Our target was a DUF35 domain-containing protein from Thermoproteaceae, or possibly one domain of it: MRRVKYFPEVMEIEAYVYTAGPVGTKWLEALESGRLTAAYCPKCGRLYMPPKMYCPHDFQEVTELREVAPLGVVETYTVIHRDFYGEPLKEPRVLAFIKFPGVEGGLIHYVKTDRPRVGMKVRPRWRADRRGLVTDIEYFEEA

And we started from this nanobody: QVQLVESGGGLVQPGRSLRLSCAASGYDLSLYNVAWYRQAPGKQRELVASISYDGSKNYADSVKGRFTISRDNGKNTVYLQMNSLKPEDTAVYYCNVYTPEYWGQGTQVTVSS

Structure prediction before any mutation:
Amino acid sequence: MRRVKYFPEVMEIEAYVYTAGPVGTKWLEALESGRLTAAYCPKCGRLYMPPKMYCPHDFQEVTELREVAPLGVVETYTVIHRDFYGEPLKEPRVLAFIKFPGVEGGLIHYVKTDRPRVGMKVRPRWRADRRGLVTDIEYFEEA
Amino acid sequence: QVQLVESGGGLVQPGRSLRLSCAASGYDLSLYNVAWYRQAPGKQRELVASISYDGSKNYADSVKGRFTISRDNGKNTVYLQMNSLKPEDTAVYYCNVYTPEYWGQGTQVTVSS
């Protein structure tokens, strides 16, 4: 188990972003400010989430972010009934891969819903006490 | 069905202006990063300008100060105002979004005496 900033339910998301270097840090800082962003390639105009240090199409260094529409679409999901230790959760959790308009890649995050489905439109619900973490979005909810 | 349609190209003298339009049907451009590209004969397609969801604008160095990108969300249209045109601006101009990737069919701009 990795040592975490709290903790298993978000560890893979945070670890993935940490590999993006300085642009990943800027991305987390934008989350702390309540802004959903994507890395911008100045050569081709493509947007990437999670952020990348280099554009895979141009090999251009990527150092800039652009805010994206905070309106996601569930591309795929799973329903989690047990925690990492195999203990039943009090309530099942929906973990989804969420796509955003014009953005390559997407975000893996929890969706608070009784009725998860592919194609469901979602919006972020932000924590008030943000700390520069992916969990600064507490969950996505149906938009 | 999703379409992007460019218009506004033509033949103009150096120093003149044109305004290109990129109109969309089938989806909402206001949610996307929308870009203008151009391609001259025998050259690779190059990014000219883009406008992001938040209104941020970006320009190629060769057009800064002369071209202005803008968006009218009420008309679902993105514009490229091209001032002080030069012969080296001669190209087919395309608008684009991606994810999903859509391109218009292009509009010809020719700058010649």

The site combined strand residues of the target, including Tyr40, Arg46, Leu47, Arg66 and Glu67, with loops around Cys44, Pro70 and Gly102. The nanobody met it with all three CDR loops and some framework. I'll number residues sequentially along each chain, without an antibody scheme, and mutations always refer to the binder. Every structure and outcome I'll describe was computed, and none was measured in an experiment.

## Round 1: Ser56Lys

We began with Ser56Lys in CDR2, where the serine only grazed the target's Arg66. The mutation was expected to weaken binding considerably, so the starting design stayed.

The lysine formed a salt bridge with the target's Glu67, but contacts shifted elsewhere. The binder's Asn33 and Ser50 lost their hydrogen bonds to the target, and its Leu31 moved from the target's Ala69 to Leu71. That rearrangement may have cost more than the new contacts were worth.

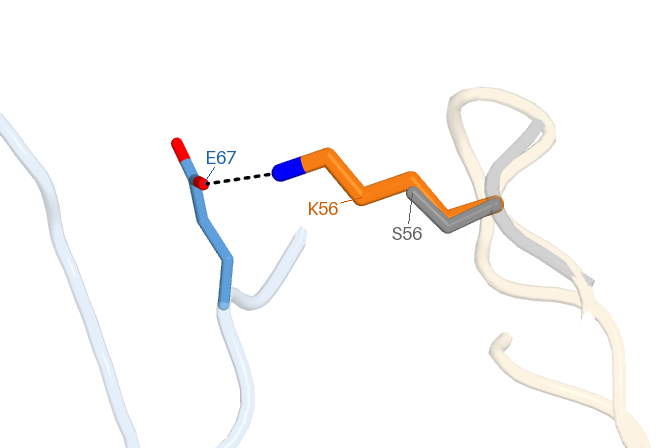
Ser56Lys near the target's Glu67, with the old binder laid onto the new pose, the old side chain gray, the new one orange and target residues blue. Each close-up shows one of several predicted models, with close polar atoms joined by dashes; the discussion ignores those that don't recur across predictions.

## Round 2: Asn33Leu and Asn58Asp

Next came Asn33Leu in CDR1 and Asn58Asp in CDR2. Asn33 had touched the target's Leu47 and hydrogen-bonded to its Gly45 backbone, while Asn58 had rested on its Tyr40 and hydrogen-bonded to Arg66. With both swapped in, the nanobody ended up a stronger predicted binder, and this became the best design so far.

Leu33 nestled against the target's Tyr40 and Leu47, a suitably hydrophobic patch. Asp58 kept the Tyr40 contact and made a salt bridge with Arg66, despite the target's negative Glu64 nearby. The binder's Tyr53 also reached Glu67. Either mutation could plausibly have helped, and we couldn't separate them.

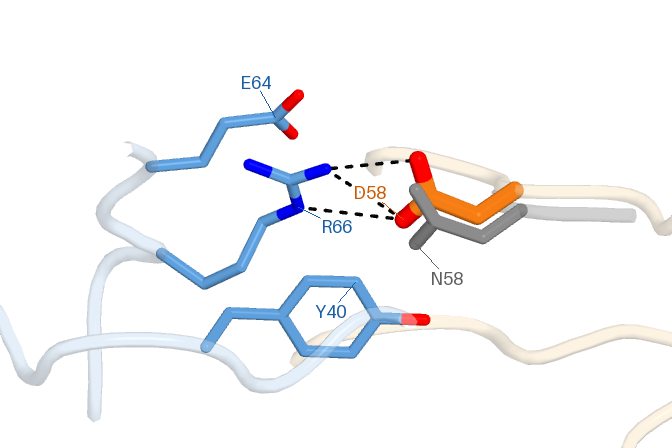
Asn58Asp beside the target's Tyr40, Glu64 and Arg66.

## Round 3: Ser56Pro

Ser56Pro replaced the serine at the edge of the target's Arg66. The predicted effect on affinity was severely detrimental.

The complex could no longer be modelled reliably. With so little contact to lose, I'd suspect that proline's rigid backbone distorted CDR2.

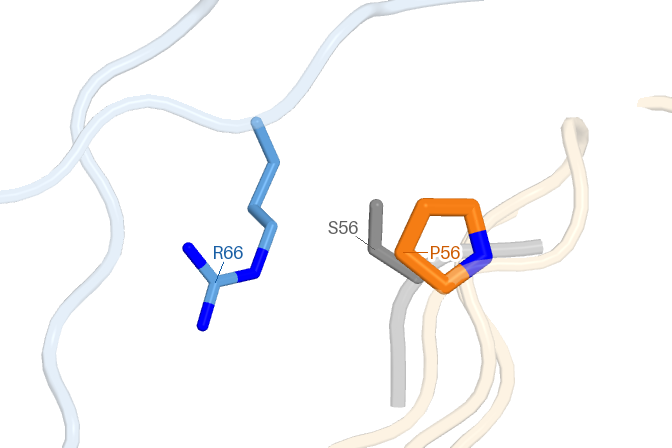
Ser56Pro near the target's Arg66.

## Round 4: Tyr53Phe

Tyr53Phe removed the hydroxyl from a CDR2 ring that lay along the target's Glu67, Val68, Ala69 and Pro70. Carrying it, the nanobody was probably a much weaker binder than the best design so far.

No convincing binding mode emerged. Perhaps the ring's polar tip mattered, but we had seen no hydrogen bond from it, so the contacts didn't explain the loss.

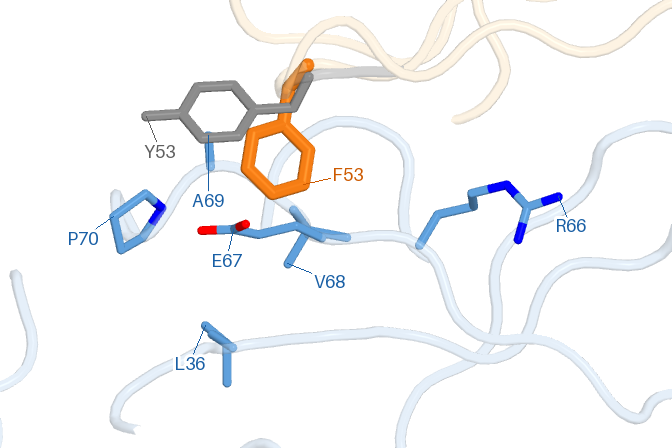
Tyr53Phe laid onto the earlier design's pose, with the target's Glu67 through Pro70 and their neighbours.

## Round 5: Tyr53Ala and Tyr98Phe

Tyr53Ala came together with Tyr98Phe in CDR3. The first tyrosine had covered the target's Glu67 through Pro70, and the second had leaned on its Arg46. The pair was expected to weaken binding sharply.

The nanobody's placement became uncertain. Losing a whole ring at position 53 could have been enough, but Tyr98Phe was never tried alone, so its share stayed unknown.

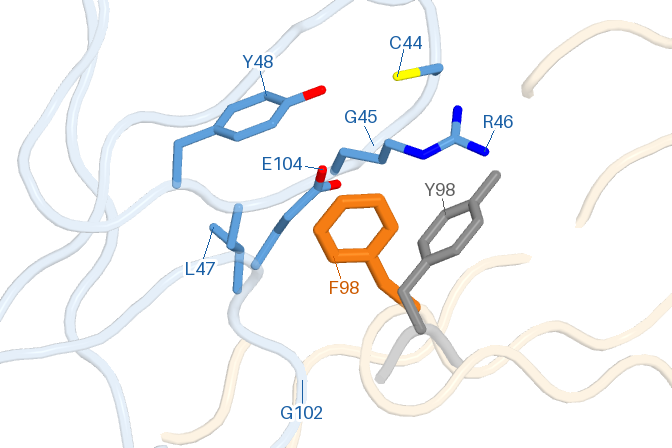
Tyr98Phe laid onto the earlier design's pose, with target residues including Arg46, Leu47 and Gly102.

## Round 6: Asp58Tyr

Asp58Tyr replaced the aspartate that touched the target's Tyr40 and paired with its Arg66. With tyrosine swapped in, we ended up with a far weaker predicted binder.

There was no dependable pose to inspect. A neutral ring couldn't keep the salt bridge, and it may also have been too bulky for the spot.

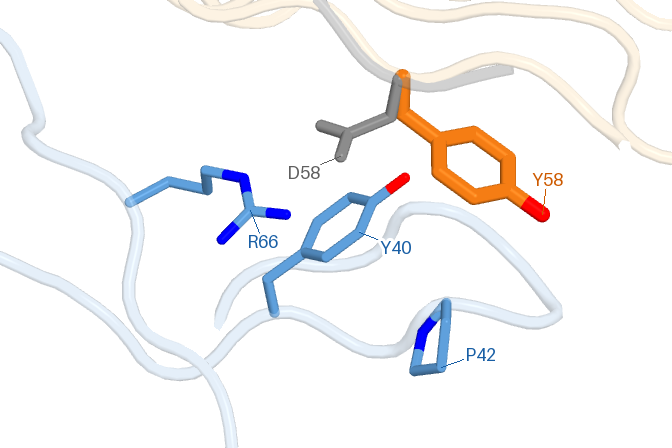
Asp58Tyr laid onto the earlier design's pose, beside the target's Tyr40, Pro42 and Arg66.

## Round 7: Tyr53Trp

Tyr53Trp put a larger ring system where tyrosine lay across the target's Glu67 through Pro70. Essentially no effect on affinity was expected, and we kept the tyrosine.

Tryptophan touched the same stretch. Like tyrosine, and unlike phenylalanine, it combines an aromatic face with a polar group, which may have suited this partly charged, partly hydrophobic surface.

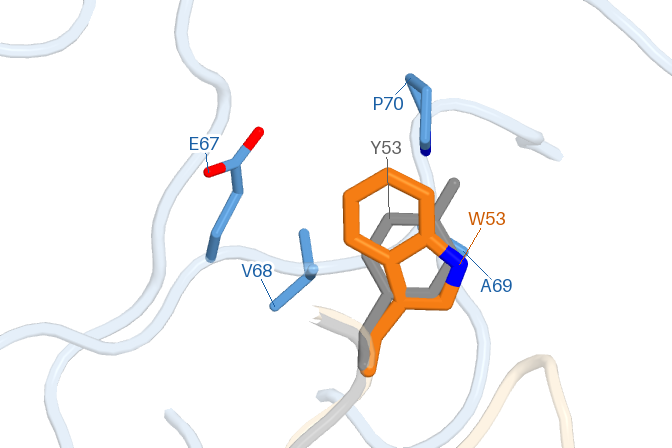
Tyr53Trp against the target's Glu67, Val68, Ala69 and Pro70.

## Round 8: Ser52Asp and Asp54Thr

Ser52Asp and Asp54Thr moved a negative charge along CDR2. Ser52 had sat against the target's Arg66, and Asp54 against its like-charged Glu67. Carrying both, the nanobody was probably a far weaker binder than the best design so far.

Thr54 still touched Glu67, but Asp52 only brushed Arg66 and Glu67. The binder's Asp58 lost the target's Tyr40, while its Glu101 gained a salt bridge with the target's Arg46. Poorer CDR2 packing may have outweighed that gain, though this round couldn't tell us which mutation was responsible.

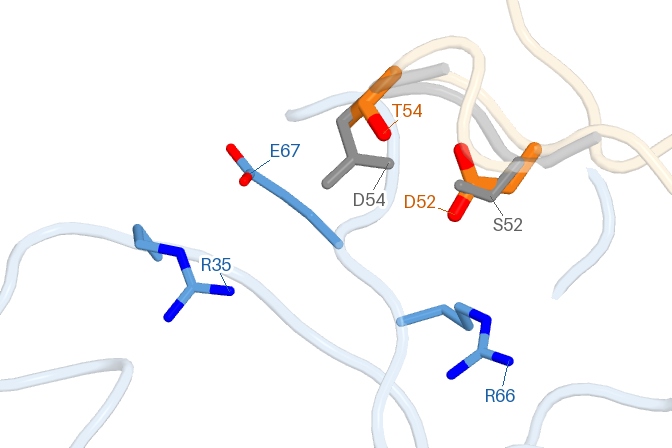
Ser52Asp and Asp54Thr with the target's Arg35, Arg66 and Glu67.

## Round 9: Ser52Val

Ser52Val put a branched, hydrophobic residue in place of the serine touching the target's Arg66. It was expected to weaken binding greatly.

The modelling gave no trustworthy complex. My reading was that this position had little room for anything larger than serine.

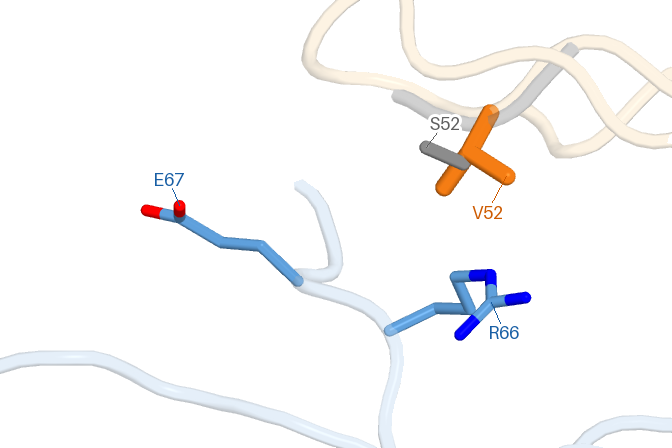
Ser52Val beside the target's Arg66 and Glu67.

## Round 10: Thr99His

In CDR3 we had Thr99His. The threonine had touched the target's Gly102 and Val103, with a backbone-to-backbone hydrogen bond to Gly102. With histidine swapped in, the nanobody ended up a stronger predicted binder, and we carried it forward as the best design so far.

His99 preserved those interactions and also reached the target's Glu104. Its larger, polar ring probably covered more of this loop while suiting an acidic neighbour.

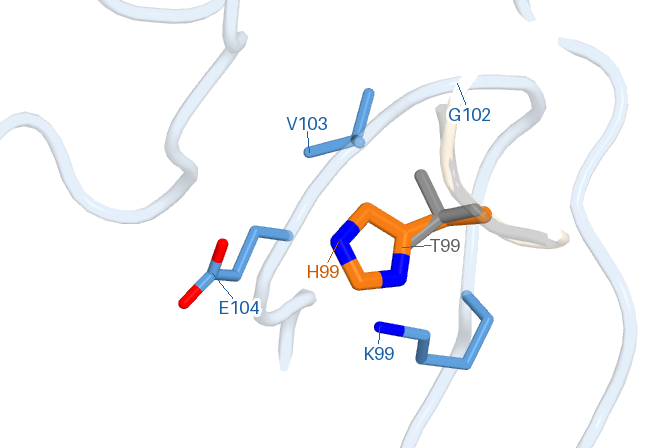
Thr99His with the target's Lys99, Gly102, Val103 and Glu104.

## Round 11: Ser52Asp

Now Ser52Asp appeared alone, again replacing the serine against the target's Arg66. The computed effect on affinity was strongly detrimental.

No reliable pose was found, so aspartate could do the damage without Asp54Thr. Although an arginine was close, the extra bulk may not have fitted, and the target's Glu67 may have repelled the charge.

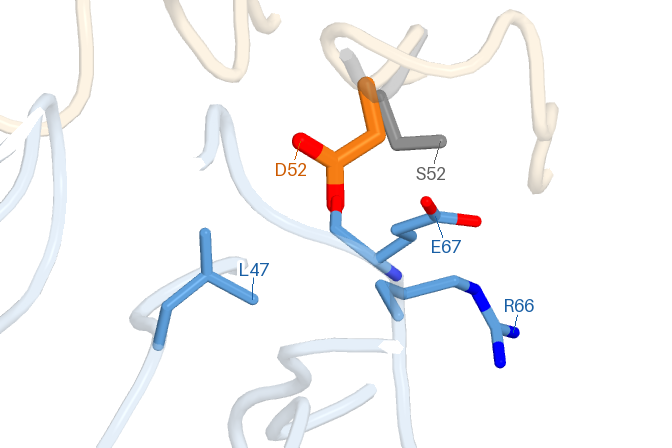
Ser52Asp laid onto the earlier design's pose, near the target's Leu47, Arg66 and Glu67.

## Round 12: Ser56Lys

Ser56Lys returned, now on a binder with Leu33, Asp58 and His99, whose serine still just skimmed the target's Arg66. Carrying it, the nanobody probably bound much like the best design so far, and serine stayed.

This time the lysine lay against Arg66, where added contact may have offset the repulsion between like charges. The rearrangement of round 1 didn't recur, perhaps because the intervening mutations had steadied the interface.

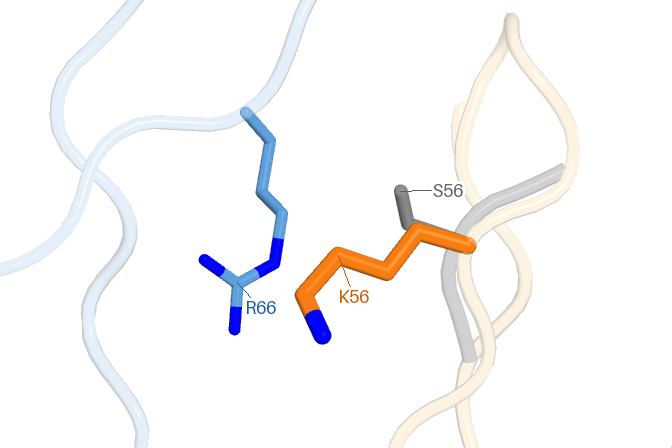
Ser56Lys beside the target's Arg66.

## Round 13: Ser52Asp and Lys57Thr

Ser52Asp was then paired with Lys57Thr, also in CDR2. Ser52 had touched the target's Arg66, whereas Lys57 had made no consistent contact. Together they were expected to weaken binding substantially.

Again the pose was unresolved. Aspartate alone had done the same, so we learned only that Lys57Thr didn't rescue it.

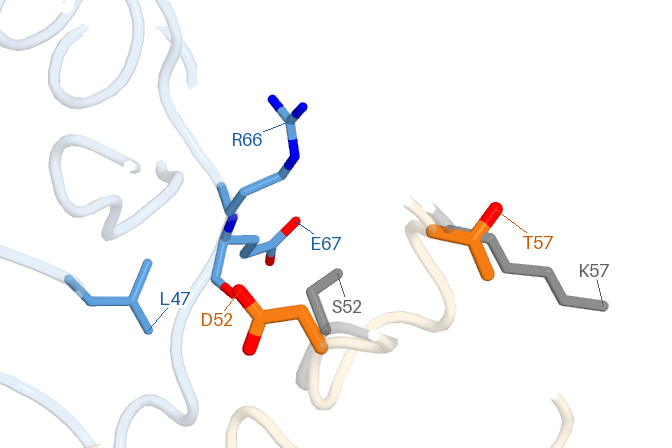
Ser52Asp and Lys57Thr laid onto the earlier design's pose, with the target's Leu47, Arg66 and Glu67.

## Round 14: Asp58Leu

Asp58Leu exchanged the aspartate beside the target's Tyr40, Glu64 and Arg66 for a hydrocarbon side chain of similar shape. With leucine swapped in, we ended up with a much weaker predicted binder.

The nanobody couldn't be placed with any certainty. Asparagine and aspartate could both form polar bonds with Arg66, so the leucine and tyrosine results suggested that this spot needed a compact, polar partner for the arginine.

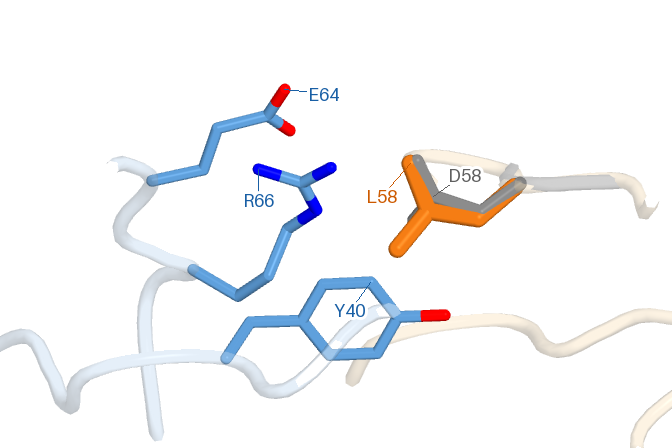
Asp58Leu laid onto the earlier design's pose, beside the target's Tyr40, Glu64 and Arg66.

## Round 15: His99Gly

His99Gly removed the side chain lying along the target's Gly102, Val103 and Glu104. The predicted effect on affinity was heavily detrimental.

We got no credible complex. Glycine could in principle keep the backbone hydrogen bond, so lost packing or a floppier CDR3 seemed likelier causes.

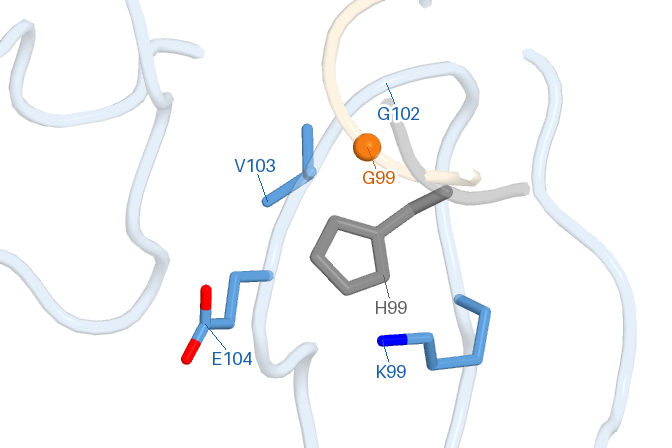
His99Gly laid onto the earlier design's pose, with the target's Lys99, Gly102, Val103 and Glu104.

## Round 16: Tyr53Lys

Tyr53Lys put a flexible, positive side chain in place of the ring on the target's Glu67 through Pro70. Carrying it, the nanobody was probably a far weaker binder than the best design so far.

No clear pose emerged. Any attraction to Glu67 apparently couldn't replace the broad face that tyrosine or tryptophan had offered.

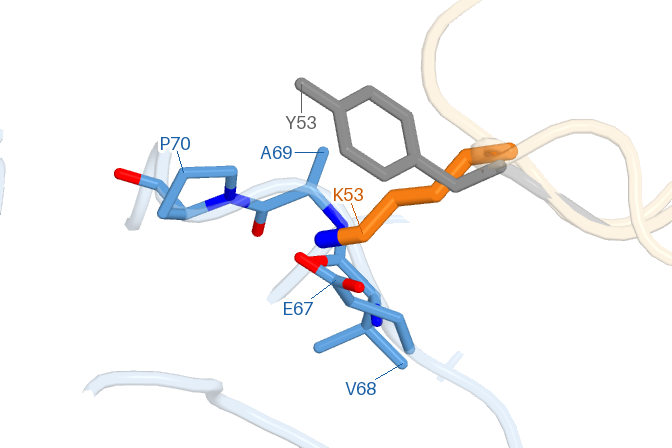
Tyr53Lys laid onto the earlier design's pose, against the target's Glu67 through Pro70.

## What the predictions favored

The best design overall came from round 10 and carried Asn33Leu, Asn58Asp and Thr99His. Its interface was modelled with confidence, and it was predicted to bind far better than the start: QVQLVESGGGLVQPGRSLRLSCAASGYDLSLYLVAWYRQAPGKQRELVASISYDGSKDYADSVKGRFTISRDNGKNTVYLQMNSLKPEDTAVYYCNVYHPEYWGQGTQVTVSS

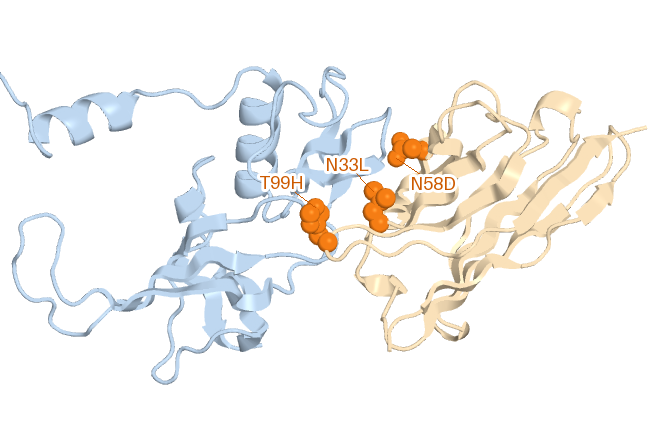
The whole final complex, with the target pale blue, the binder pale orange and the side chains that differ from the start as orange spheres.

So what did this target want from a binder? The predictions favored leucine at position 33 against the target's Tyr40 and Leu47, together with aspartate at 58 facing its Arg66. They favored a small serine at 52, tyrosine or tryptophan at 53 along the target's Glu67 through Pro70, and histidine at 99 along its Gly102 through Glu104.

Supporting contacts, not tested individually, came from the binder's Leu31 and Tyr32 on the target's Pro101, its Tyr98 on Arg46, and hydrogen bonds from its Tyr37 to the Cys44 backbone and its Ser50 to Tyr40.

The predictions argued against aspartate or valine at binder position 52, phenylalanine or lysine at 53, proline at 56, leucine or tyrosine at 58, and glycine at 99. Lysine at 56 was neutral at best, and a new salt bridge was no guarantee of better predicted binding when the surrounding contacts gave way.